# A minibinder for the ACT domain of Mycobacterium tuberculosis aspartokinase

The surface this binder covers is the edge of a beta sheet, with its neighboring helices and loops, on the ACT domain of Mycobacterium tuberculosis aspartokinase. The 93-residue minibinder lays its first strand along that edge. Every structure and outcome here comes from computation, and none has been measured.

Target: LIGAGMRSHPGVTATFCEALAAVGVNIELISTSEIRISVLCRDTELDKAVVALHEAFGLGGDEEATVYAGTGR

Starting binder: GKRASLINLIEANGNLIIVRSIGNHFIIYILNEKIVIDVDVDSDSPEEIKKAIIKAFEEKGYRGVEVEVERYEDEDDEDYYIYDPTIRLPPSQ

The predicted pose of the binder on its target:
């Protein structure tokens, strides 16, 4: 059954939120919709958030993955 | 003071896209293709930012990309704006 939102990628919203929660970044949810989730975080915490998302979603190519491979995972 | 950065998770035409925005500097990850687009716009104009993002996508082979940019003020810094892009990809073919 096809649902609204991130239905074509089940669990994506949960993965996104869980990854951010796991590193304890203070985020403010701005909006959610069928195709978009927007959050604010402090600029000083952005790097931790990005690292967590890279682990959860495999962000970037090999060159960028090399940079994040040293972040202590 | 403190400044806010924006993170967007977007589903567009079967693609998962994450955008990190710091002012008018955007790093866009297209997860399905493992493509990273780095856009740094020398302008505070939402229209110029929109054009720059569209051009960056075109350089990676994406055509017909629609971008809308909203501007928010940072509550703690009246001279700092947050630019919130929305990105839509057209159907393939």
């Amino acid at each position: 059954l096809i649902g609204a939102g991130m239905r074509s990628h089940p669990g994506v919203t949960a993965t996104f939120c869980e990854a951010l929660a796991a590193v304890g970044v203070n985020i403010e949810l701005i909006s959610t919709s069928e195709i978009r989730i927007s959050v604010l975080c402090r600029d000083t915490e952005l790097d931790k958030a990005v690292v967590a998302l890279h682990e959860a979603f495999g962000l970037g190519g090999d060159e960028e993955a090399t940079v994040y491979a040293g972040t202590g995972r | 003071g403190k400044r806010a950065s924006l993170i967007n998770l977007i589903e567009a035409n079967g693609n998962l896209i994450i955008v990190r925005s710091i002012g008018n500097h955007f790093i866009i990850y297209i997860l399905n293709e493992k493509i990273v687009i780095d856009v740094d716009v020398d302008s505070d104009s939402p229209e110029e930012i929109k054009k720059a993002i569209i051009k960056a996508f075109e350089e990676k082979g994406y055509r017909g990309v629609e971008v809308e940019v909203e501007r928010y003020e940072d509550e703690d810094d009246e001279d700092y704006y947050i630019y919130d892009p929305t990105i839509r990809l057209p159907p393939s073919q």

Each mutant is made from the current lead, initially the starting binder, and compared with it. All swaps are in the binder.

1. Would L6I+I7D be expected to hurt the binder's grip? Yes, predicted binding weakens, and the mutant is dropped. In the first strand, L6 rests on target I30 and L40, while I7 touches target F16, C41 and L46 and pairs backbones with V39. The mutant cannot be placed reliably. Burying a charge among hydrophobic residues is the likely problem, though the swaps are not separated here.

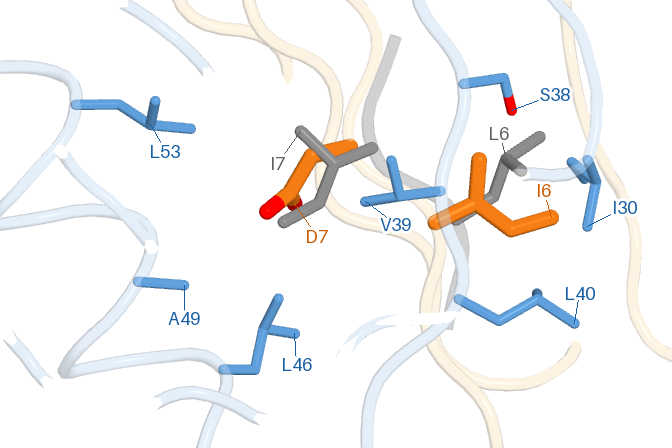
L6I+I7D near target I30, V39, L40 and L46, with old side chains gray, new ones orange and target residues blue. In every panel, a dashed line is a polar contact in that particular model; the text counts only contacts that most of the models share.

2. Should K2H+E11M be expected to bind worse than the current lead? No, about the same, so neither swap is kept. Loop position 2 loses a faint contact with target R42. In the first strand, methionine trades glutamate's contacts with target S8 and H9 for packing on L1, G5 and M6. Binder L9 and L16 leave target V12, perhaps offsetting that packing.

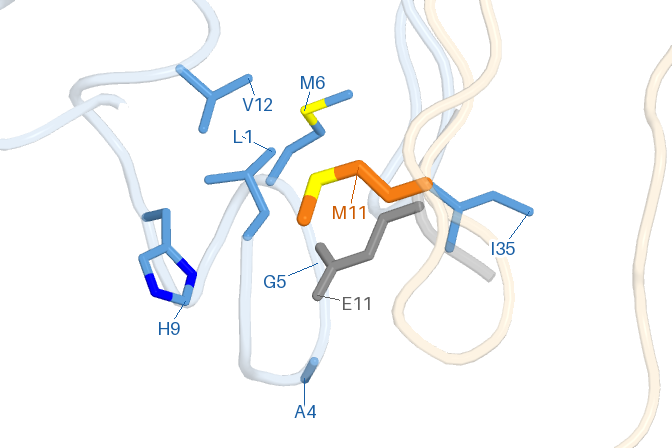
E11M among target L1, G5, M6, H9 and I35.

3. Is predicted binding gained or reduced with S5A+D84E? It is gained, and this mutant becomes the lead. First-strand A5 keeps serine's backbone bond to target C41 and contact with L46, and adds packing on C41 and D43. Sixth-strand E84 retains the salt bridge to target R36 and, being longer, also hydrogen-bonds to S38. Either swap could be responsible.

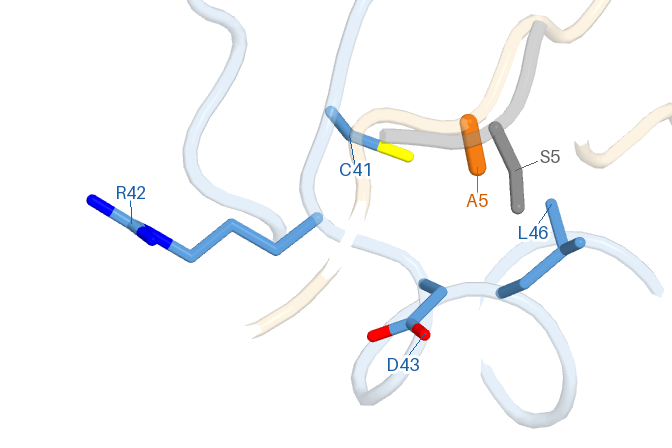
S5A beside target C41, D43 and L46.

4. Does N8D+K34G leave predicted affinity intact? Yes, it is about level, and the lead stays. First-strand D8 preserves asparagine's hydrogen bond to target S38 and adds packing on R36 and S38, though no salt bridge appears. Fourth-strand K34 has no stable contact to lose, and glycine only grazes target E64.

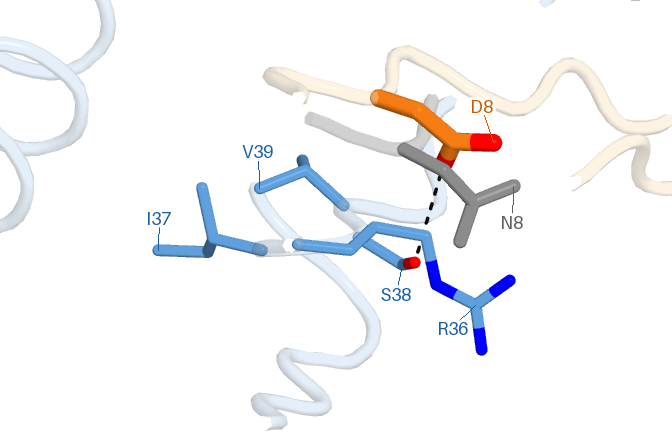
N8D beside target R36 and S38.

5. Would L9D+A56T loosen the modelled grip? Yes, binding should weaken, so the mutant is discarded. First-strand L9 nestles among target V12, F16, I37 and F57 and pairs backbones with I37. Aspartate loses all this, merely brushing target I35, and the binder shifts. Helical T56 just skims target G72, so charge in a hydrophobic pocket is the likelier cause.

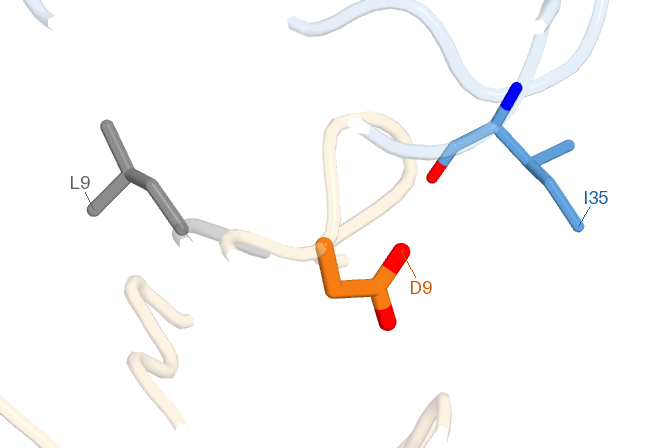
L9D near target I35, with the old binder laid onto the new pose.

6. Is E11M alone predicted to bind worse than the current lead? No, slightly better, and it is kept. Methionine gives up hydrogen bonds to target S8 and H9 but lies against H9 and V12, preserving the backbone bond to I35. A flexible nonpolar chain seems to suit this spot. Its neutral showing in mutant 2 may reflect K2H or the different lead.

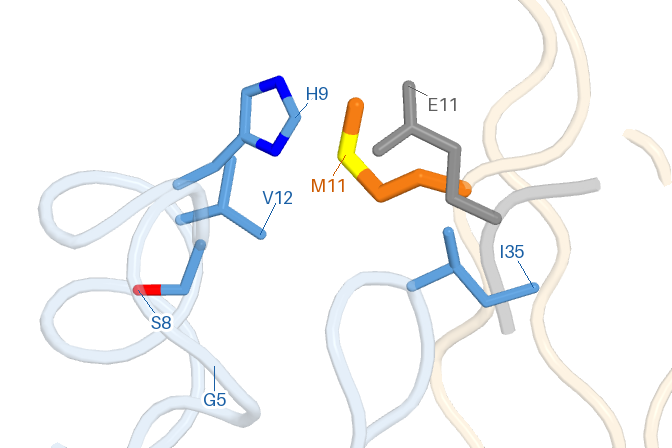
E11M among target S8, H9, V12 and I35.

7. Does computed binding rise or fall with A4H+R20A? Neither, and the lead stands. Where first-strand A4 hardly reaches the target, histidine hydrogen-bonds to target E28 and R42 and leans on L40. Second-strand A20 keeps target L46 but loses arginine's salt bridge to D47 and contact with V50. Gain and loss may cancel.

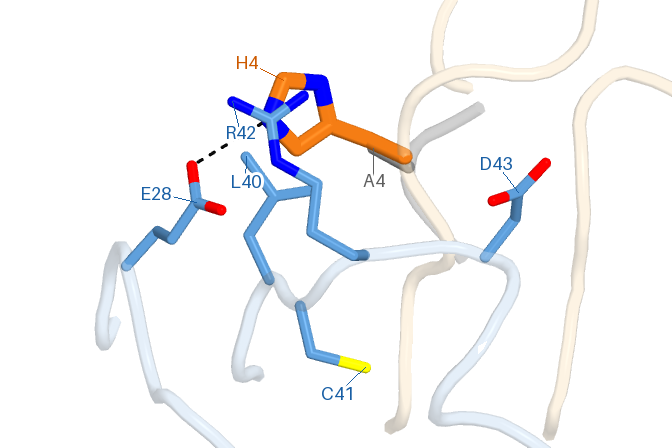
A4H beside target E28, L40 and R42.

8. Does A12D+I22R leave predicted affinity unchanged? No, it increases, and both swaps carry forward. First-strand D12 touches target I35, where alanine has no lasting contact. Second-strand R22 keeps isoleucine's packing on target D43 and L46, adding salt bridges to D43 and D47 and a hydrogen bond to the D43 backbone. A positive charge plausibly suits this acidic patch, although D12 may contribute.

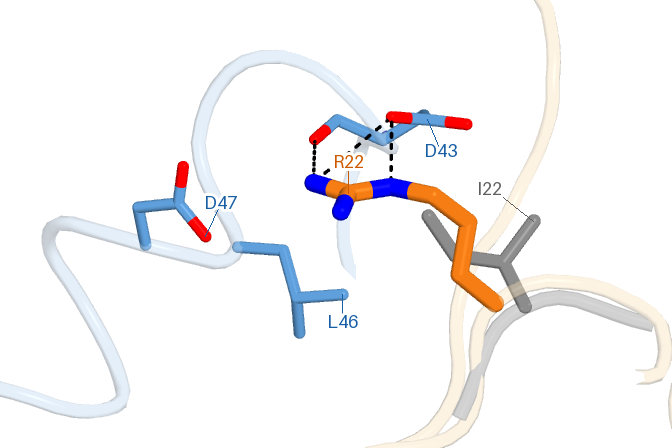
I22R beside target D43, L46 and D47.

9. Would L6I hurt the predicted hold on the target? No, binding should hold steady, and the lead keeps leucine. Isoleucine still meets target L40 but loses I30. This tolerance points to I7D as the damaging swap in mutant 1.

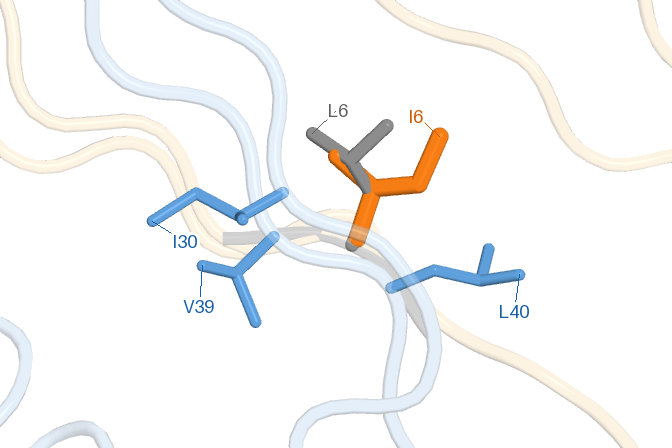
L6I near target I30, V39 and L40.

10. Should we expect A5V+M11S to bind worse than the current lead? Yes, worse, so it is set aside. Valine keeps alanine's contacts and adds target D43. Serine hydrogen-bonds to target H9 but loses methionine's packing on target M6 and V12. Binder I7 also loses target C41 and L46. Reduced nonpolar cover at position 11, crowding by valine, or both could explain the drop.

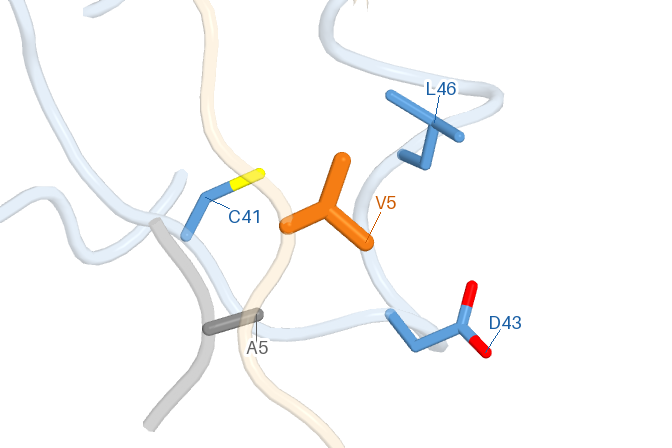
A5V beside target C41, D43 and L46.

11. Is modelled binding gained or reduced with A4H+R88Y? It is slightly gained, making this the lead. Histidine replaces alanine's glancing contacts with packing on target L40, C41 and R42 and a hydrogen bond to R42. Sixth-strand Y88 rests on target I35, as arginine does. The contacts suggest that histidine fills unused space, but its effect is not isolated.

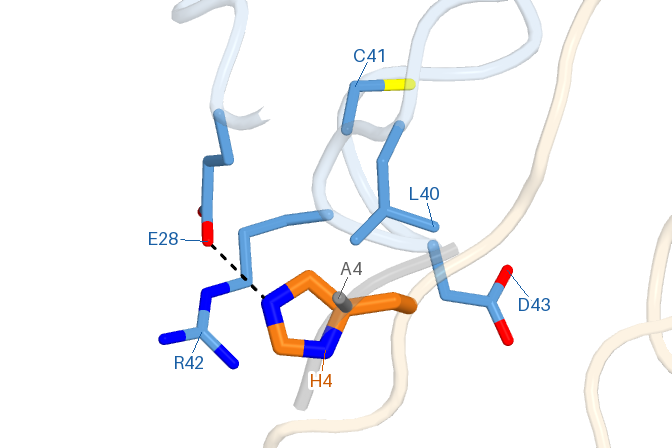
A4H among target L40, C41 and R42.

12. Does I35V+K50A preserve the expected affinity? Yes, it is about the same, and neither swap is adopted. Binder positions 35, in the fourth strand, and 50, in the helix, make no persistent target contact before or after, which probably explains the indifference.

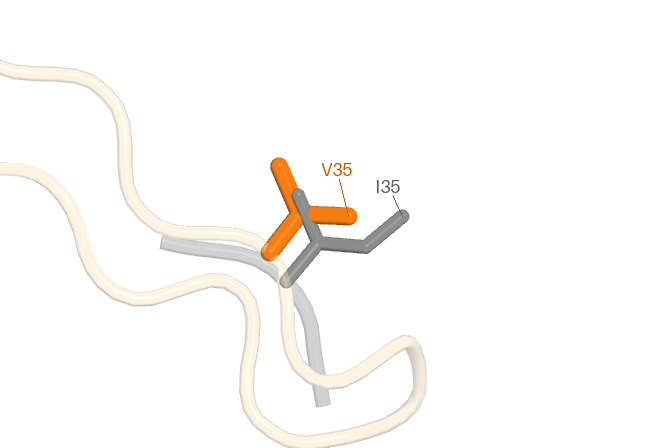
Binder swap I35V, with no target residue close enough to be drawn.

13. Would I18L+R20A weaken the computed grip? No, binding should stay level, and the lead is retained. In the second strand, leucine meets target L53 just as isoleucine does, while alanine keeps target L46 and loses V50. The lead's R20 shows no salt bridge at this point, so removing it may cost little.

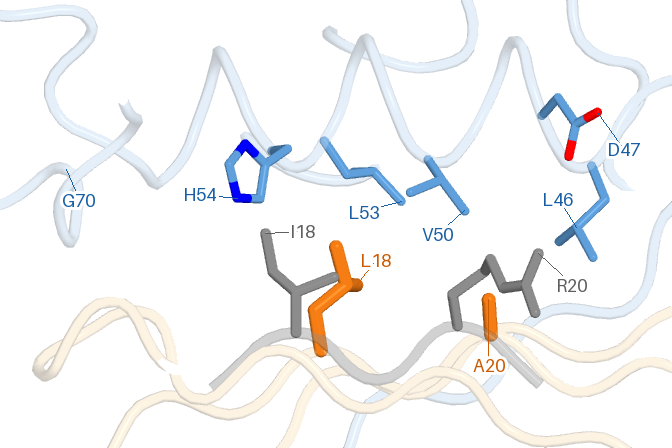
I18L+R20A near target L46, D47, V50 and L53.

14. Is I18L+H25R expected to bind worse than the current lead? No, slightly better, and both swaps are kept. Binder L18 now reaches target H54 as well as L53. Third-strand H25 scarcely meets target R73, whereas the longer arginine lies against it and hydrogen-bonds to its backbone. Meanwhile binder R20 regains its salt bridge to target D47, and binder R22 loses its bridges. Mutant 13 hints that H25R supplies the gain, without proving it.

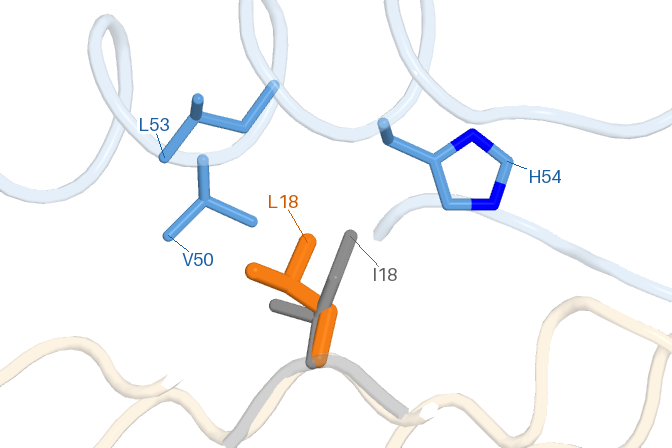
I18L beside target V50, L53 and H54.

The best design overall is mutant 14, which carries A4H+S5A+E11M+A12D+I18L+I22R+H25R+D84E+R88Y. It is predicted to bind far better than the start, with a confidently modelled interface.

Final binder: GKRHALINLIMDNGNLILVRSRGNRFIIYILNEKIVIDVDVDSDSPEEIKKAIIKAFEEKGYRGVEVEVERYEDEDDEDYYIYEPTIYLPPSQ

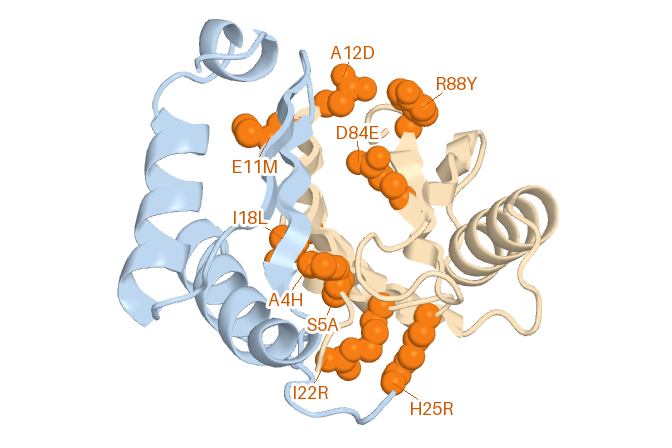
The final complex, with the target pale blue, the binder pale orange and side chains that differ from the start as orange spheres.

The predictions favor a binder whose first strand extends the target's sheet, with binder positions 5, 7, 9 and 11 pairing backbones with target C41, V39, I37 and I35. They favor hydrophobic side chains at 7 and 9 and, more mildly, methionine at 11. Position 6 accepts leucine or isoleucine against target L40.

Other preferences rest on paired swaps and are less certain. They include small alanine at binder position 5, histidine at 4 beside target R42, and glutamate at 84 reaching target R36 and S38. Arginine appears to suit binder position 22, near acidic target D43 and D47, and position 25, near target R73. Binder D12 and Y88 cover target I35, and binder L18 covers target L53 and H54.

Above all, the predictions argue against aspartate at binder positions 7 and 9, and against combining a bulkier residue at 5 with a short polar one at 11.